Single substitutions in a nanobody directed at the chaperone NapD

The starting design is a 121-residue nanobody that lies across the β-strands of its target, the chaperone NapD from Paraburkholderia. All structures here are predicted, and every binding outcome is computed from them rather than measured.

Target sequence: MSVETRSATCEKVTSNEFHVAGVVIYAQSDRCESISQSLGMLPGAQVHVATPDGRMVVTLEGAHSLAIEEQLSAINALPGVHASALVYQHHENIESPE

Starting design: QLQLVESGGGLVQAGGSMRLSCAASGTSFIFYMGWHRQAPGKQRELVARIVHRYTRYDDSVKGRFTISRDNTKNTVYLQMNSLKVEDTAVYYCAAPALHLLPDGVELADYWGQGTQVTVSS

Backbone model:
């Protein structure tokens, strides 16, 4: 086991990528609020729509495609999630001009 | 379904500034919004895109153009400064959007009608 007692890396990554995915969650309709609360705890996840029939539109963002995959795995493990479908995916370099 | 309506175009002198607006209306969910442009005889090209809090610009407009979004109005803006004659084009707002149907989902790319920007020397 390695213990990181000091970090020499306070610098930002020299190249920035932004990955975004659109996901439709199919869930038990009475679980949508708890699923929304759980997703609010996931960095980069945002719930946009929840319908009375248990469908939810969610966006996931991350620095790499692996981050998106990990978020999808977490979503599929949430209680009340029957299925999820990745319906949109996009990535690009990030620029924030000032 | 989604409607995108651009406004703010017109004639401006080189070196001047102009602000474009794109208002989105409808029941579709919008993943992100952006601006493209098409000069006469050229292919449509990306100018700027805003995805959540992140922005991207074509190299030719970096430092001169700024994209922003008003989250409360579903409206995106393009502030164009230090305009050049080569910025002359029809500017289009674009958004990929999801429409939830009773028994499914439909994803489509939506485009506005375009607004003309003409930069004179």
């Amino acid at each position: 086991m390695s213990v990181e007692t000091r970090s020499a890396t306070c610098e930002k990554v020299t190249s920035n990528e932004f990955h975004v995915a659109g996901v439709v969650i199919y869930a038990q309709s009475d679980r949508c609020e708890s699923i929304s609360q759980s997703l609010g705890m996931l960095p980069g996840a945002q719930v946009h729509v929840a319908t009375p029939d248990g469908r939810m539109v969610v966006t996931l963002e991350g620095a790499h495609s692996l981050a998106i995959e990990e978020q999808l795995s977490a979503i599929n493990a949430l209680p009340g999630v029957h299925a999820s479908a990745l319906v949109y995916q996009h990535h690009e370099n990030i620029e924030s001009p000032e | 379904q989604l409607q995108l309506v651009e406004s703010g175009g017109g004639l401006v002198q080189a070196g001047g500034s102009m602000r474009l607006s794109c208002a989105a209306s409808g029941t579709s969910f919008i993943f992100y919004m952006g601006w493209h442009r098409q000069a006469p005889g050229k292919q449509r090209e990306l100018v700027a895109r805003i995805v959540h809090r992140y922005t991207r610009y074509d190299d030719s407009v970096k430092g001169r153009f700024t994209i922003s979004r008003d989250n409360t109005k579903n409206t995106v803006y393009l502030q164009m400064n230090s305009l050049k004659v080569e910025d002359t084009a029809v500017y289009y707002c674009a958004a990929p959007a999801l429409h939830l149907l009773p028994d499914g989902v439909e994803l489509a790319d939506y485009w506005g009608q375009g607004t003309q920007v003409t930069v004179s020397s």

Numbering is sequential along each chain and follows no antibody scheme. In the binder's CDR1 loop, Phe29 rests on target His48, Val57 and Thr59, while Phe31 and Tyr32 meet target Tyr88. CDR2 covers target Phe18, His90 and Glu92. CDR3 lies against target Val57, Val87 and Tyr88 and forms backbone hydrogen bonds with target Arg55. Each variant is compared with its parent, the best design up to that point.

If L107F were made, binding would probably be unaffected. Leucine and phenylalanine at this CDR3 position both lie against target Tyr88. Binder Arg56 gains a salt bridge to target Glu95 without evident benefit, and the parent is kept.

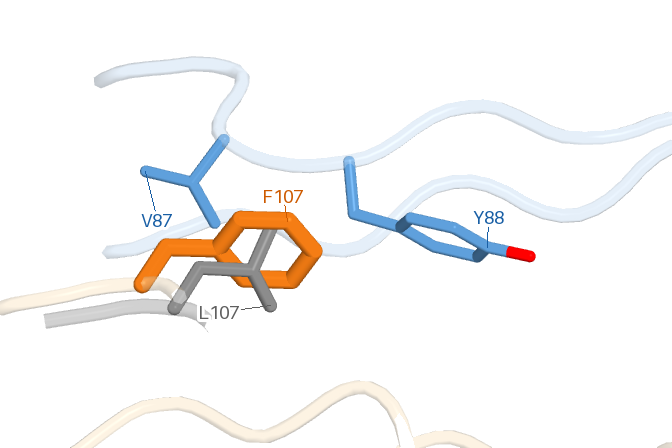
L107F is shown beside target Val87 and Tyr88, with the old side chain gray, the new one orange and target residues blue. Each close-up shows one of several predicted models, with close polar atoms joined by dashes; the text follows the consensus of the predictions, so the two can differ.

With R53H, predicted binding holds. Neither arginine nor histidine at this CDR2 position makes a consistent contact with the target, and Arg53 stays.

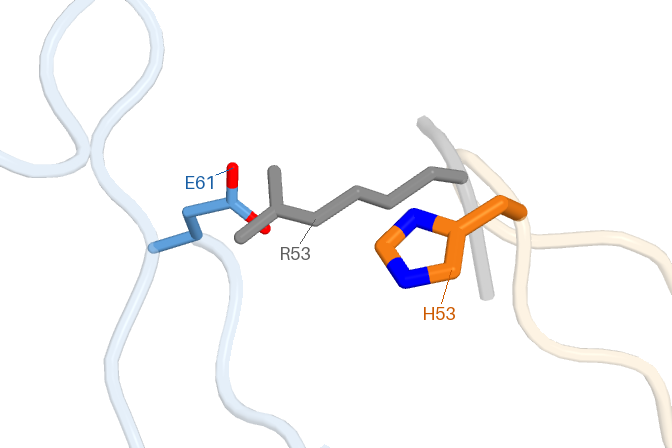
R53H is shown with target Glu61.

The P96K variant is predicted to bind far more strongly than the parent and replaces it. In CDR3, lysine lies against target Tyr88 as proline did. Binder Val51 and His52 gain contact with target His90 and Val20, respectively, while binder Tyr32 loses its hydrogen bond and packing with target Tyr88. Removing the rigid proline may let the loops settle differently, but the contacts do not explain so large a gain.

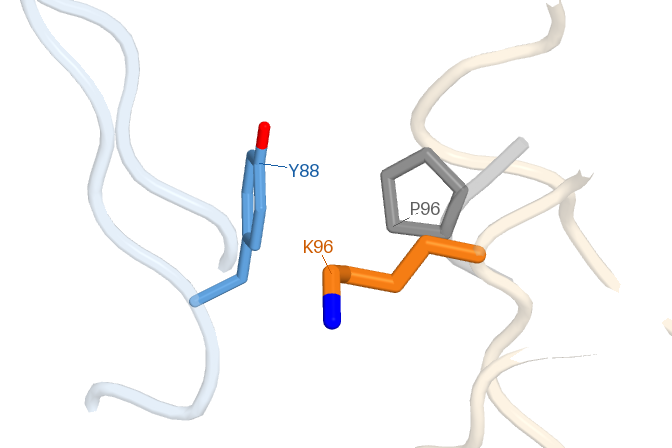
P96K is shown with target Tyr88.

Provided R56H is present, the binder's grip is expected to stay the same. In CDR2, Arg56 forms a salt bridge with target Glu92, which histidine only grazes. That bridge appears dispensable, though the change is not adopted.

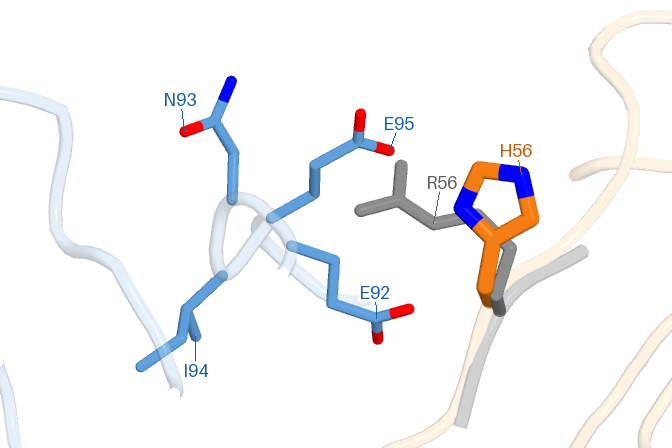
R56H is shown near target Glu92 through Glu95.

If Y54S were made, binding would probably be compromised. Tyr54 in CDR2 lies against target Phe18 and Ile94. Serine still touches target Phe18 and adds a hydrogen bond to target Glu92, but it may offer too little nonpolar surface for this hydrophobic patch. Tyr54 is retained.

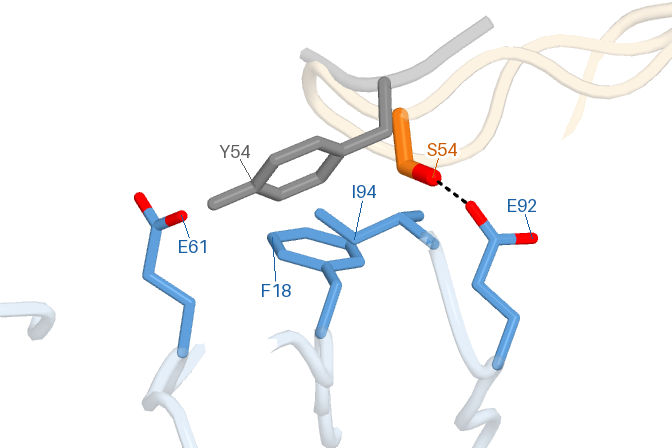
Y54S is shown with target Phe18, Glu92 and Ile94.

Binding with R56S is modelled as unchanged. Serine trades the arginine's packing and salt bridge with target Glu92 for a hydrogen bond, again suggesting that positive charge is optional here. The parent stands.

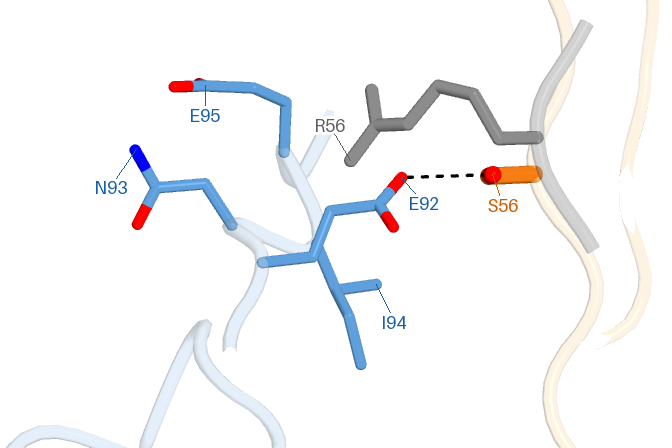
R56S is shown near target Glu92 through Glu95.

The Y54V variant is predicted to bind as strongly as the parent, which is kept. Valine loses target Ile94 but rests against target Phe18 and Glu92. Set beside serine, it suggests that a modest nonpolar side chain is enough.

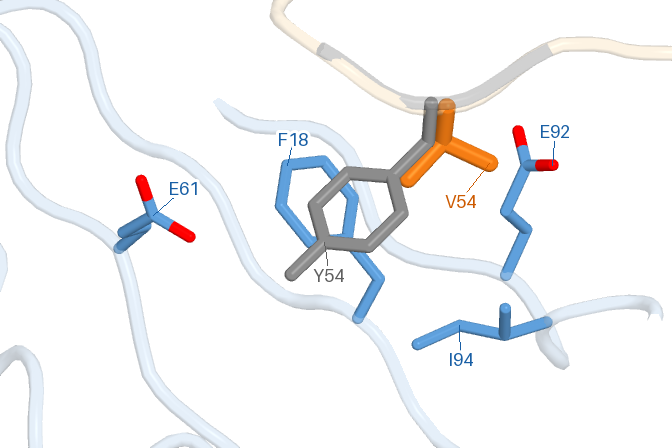
Y54V is shown with target Phe18, Glu92 and Ile94.

With Y32E present, the binder's hold is expected to tighten. In the parent, Tyr32 of CDR1 only brushes target Tyr88, whereas glutamate forms a hydrogen bond with it. A carboxylate is a good acceptor for a tyrosine hydroxyl, which plausibly explains the gain even though binder His52 loses contact with target Val20. Y32E joins P96K in the parent.

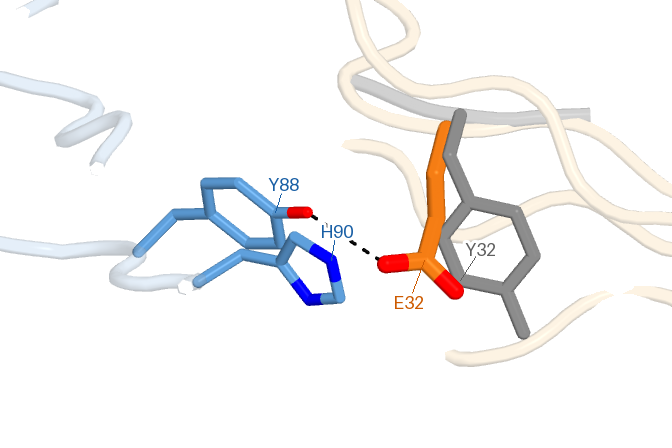
Y32E is shown with target Tyr88 and His90.

If R53K were made, binding would probably be untouched. Arg53 now forms a salt bridge with target Glu61, and lysine has no lasting contact. The bridge seems to contribute little, and the parent is unchanged.

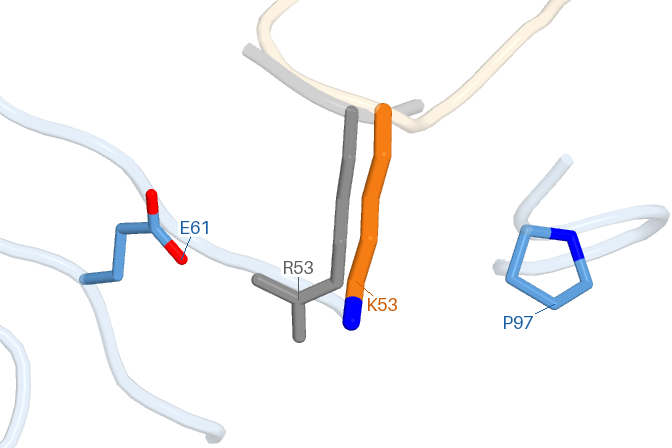
R53K is shown with target Glu61 and Pro97.

With T55Y, computed binding holds. Thr55 in CDR2 scarcely reaches target Glu92, and the larger tyrosine finds no stable partner, as might be expected at the edge of an interface. Thr55 stays.

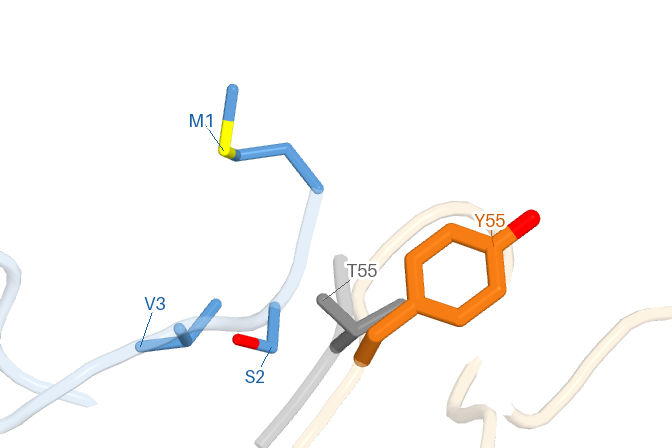
T55Y is shown with target Met1, Ser2 and Val3.

The F31V variant is predicted to bind far more weakly than the parent and is dropped. Phe31 spans target Gly22, Thr59, Val87 and Tyr88, of which valine reaches only Tyr88. Because glycine has no side chain, it probably leaves a hollow in the target's sheet that the ring fills and valine cannot. New CDR3 contacts with target Val24 and Val87 do not compensate.

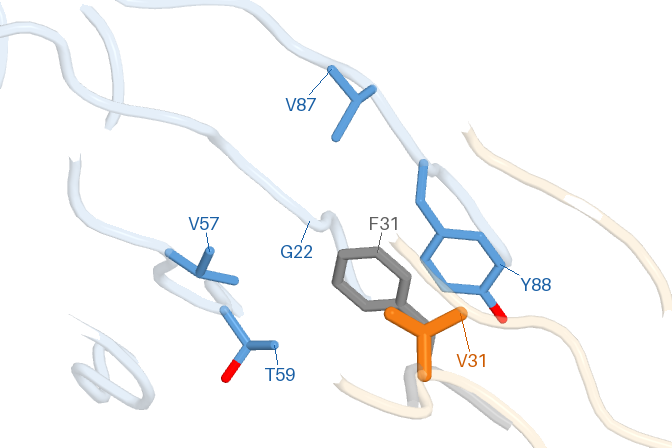
F31V is shown with target Gly22, Thr59, Val87 and Tyr88.

Provided Y54R is present, the modelled grip stays level. Arginine lies against target Phe18 and Ile94 as tyrosine does, presumably using its aliphatic stem in place of the ring. The change is not carried forward.

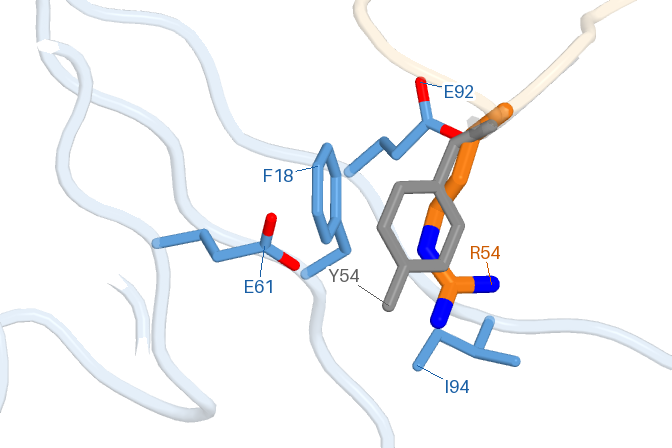
Y54R is shown with target Phe18, Glu61, Glu92 and Ile94.

If H52R were made, binding would probably be improved. His52 in CDR2 offers only a hydrogen bond to target Glu61. Arginine extends across target Val20, Thr59 and Glu61, forms a salt bridge with that glutamate and hydrogen-bonds to target Gln46. The added packing may be the source of the gain, although this variant cannot separate it from the polar contacts. H52R enters the parent.

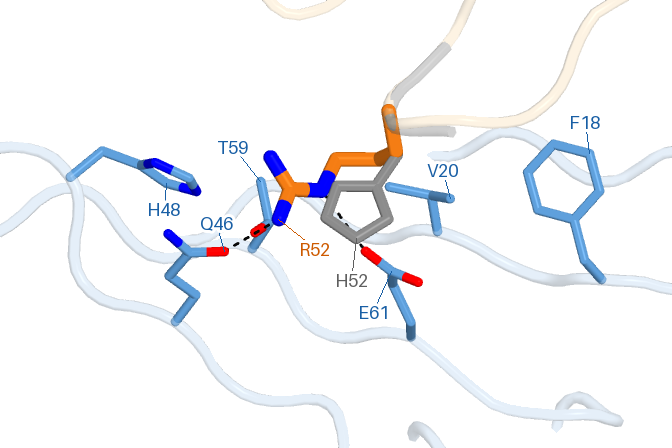
H52R is shown with target Val20, Gln46, Thr59 and Glu61.

With F31L, predicted binding worsens. Leucine keeps target Tyr88 but gives up target Gly22, Thr59 and Val87, so hydrophobic character alone appears insufficient. Phe31 is retained.

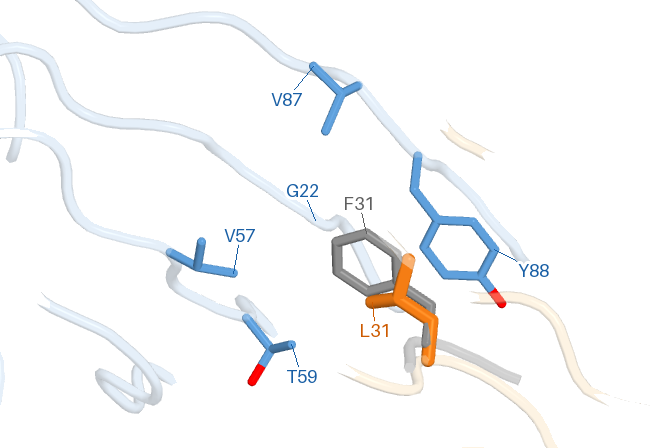
F31L is shown with target Gly22, Thr59, Val87 and Tyr88.

Evaluated again, now alongside Arg52, Y54R is predicted to bind as strongly as the parent. The contacts with target Phe18 and Ile94 persist, while binder Val51 withdraws from target Phe18 and Val20 at no apparent cost. Tyr54 remains.

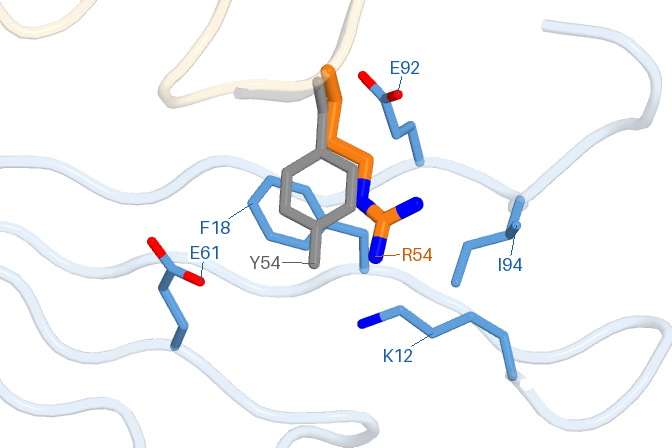
Y54R is shown with target Lys12, Phe18, Glu92 and Ile94.

With R56Y present, the binder's grip is expected to hold. Tyrosine rests against target Glu92 without the arginine's salt bridge, in keeping with the tolerance already seen here. The parent is kept.

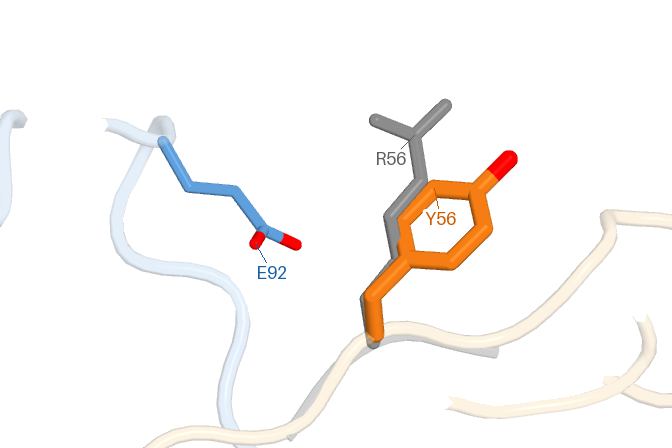
R56Y is shown with target Glu92.

If F31M were made, binding would probably be weakened. Methionine preserves contact with target Gly22, Thr59 and Tyr88 but misses target Val87. A flexible chain likely fills this space less well than a flat ring, and Phe31 stays.

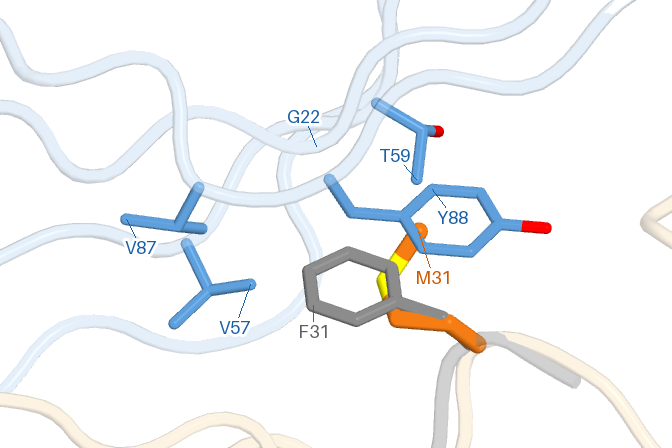
F31M is shown with target Gly22, Thr59, Val87 and Tyr88.

Binding with R52L is computed to hold. Leucine loses the salt bridge to target Glu61 and the hydrogen bond to target Gln46, yet still covers target Val20, Thr59 and Glu61. This points to packing as arginine's main advantage over histidine, although a new hydrogen bond from binder Tyr54 to target Glu61 may offset some loss. Arg52 is kept.

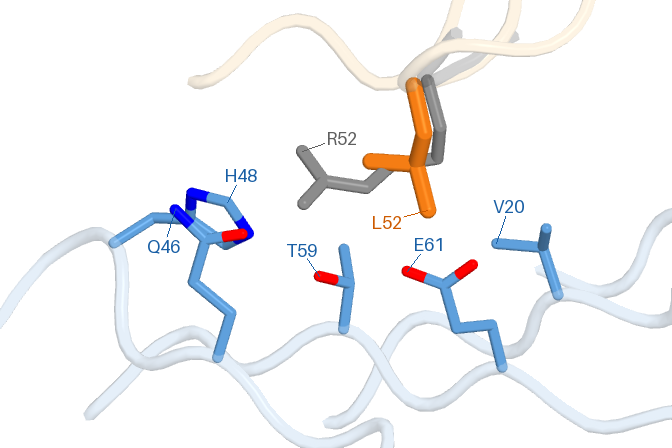
R52L is shown with target Val20, Gln46, Thr59 and Glu61.

The F29D variant is predicted to bind far more weakly than the parent and is set aside. Phe29 covers target His48, Val57 and Thr59, of which aspartate keeps only Val57. Binder Arg52 also loses target Val20 while gaining a hydrogen bond to target Thr59. The penalty probably reflects both the lost ring and a charge placed against a nonpolar surface.

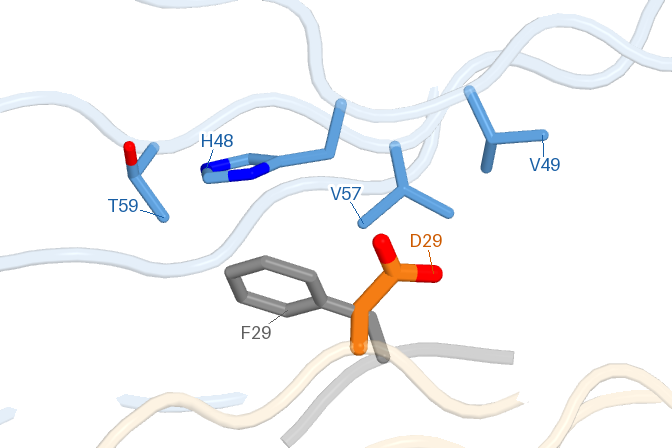
F29D is shown with target His48, Val57 and Thr59.

The best design overall carries P96K, Y32E and H52R. Its interface is modelled with confidence, and it is predicted to bind far more strongly than the starting design.

Final design: QLQLVESGGGLVQAGGSMRLSCAASGTSFIFEMGWHRQAPGKQRELVARIVRRYTRYDDSVKGRFTISRDNTKNTVYLQMNSLKVEDTAVYYCAAKALHLLPDGVELADYWGQGTQVTVSS

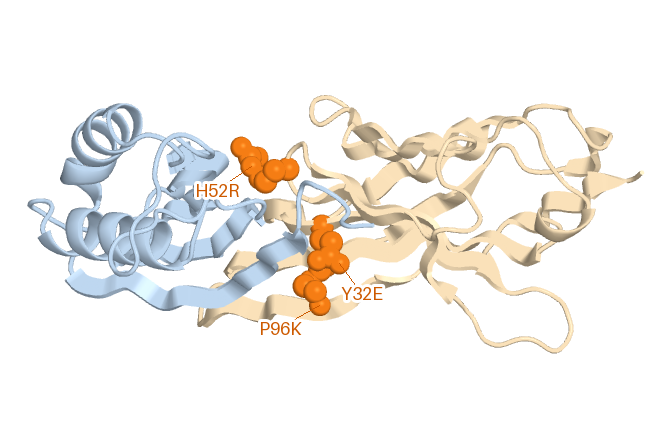
The final complex is shown with the target pale blue, the binder pale orange and the side chains that differ from the start as orange spheres.

Against this target, the predictions favor phenylalanine at binder positions 29 and 31, the first over target His48, Val57 and Thr59 and the second over target Gly22, Val87 and Tyr88. Beside target Tyr88, they prefer lysine to proline at binder position 96 and, with that lysine present, a hydrogen-bonding glutamate at position 32. Binder position 52 does best with a side chain that covers target Val20, Thr59 and Glu61, whether arginine or leucine. Binder position 54 appears to need some nonpolar surface against target Phe18, which tyrosine, valine and arginine all supply.

The changes tried at binder positions 53, 55, 56 and 107 make little predicted difference, even where a salt bridge is lost. In the binder, the predictions argue against proline at 96, serine at 54, aspartate at 29 and nonaromatic replacements at 31, especially one as short as valine.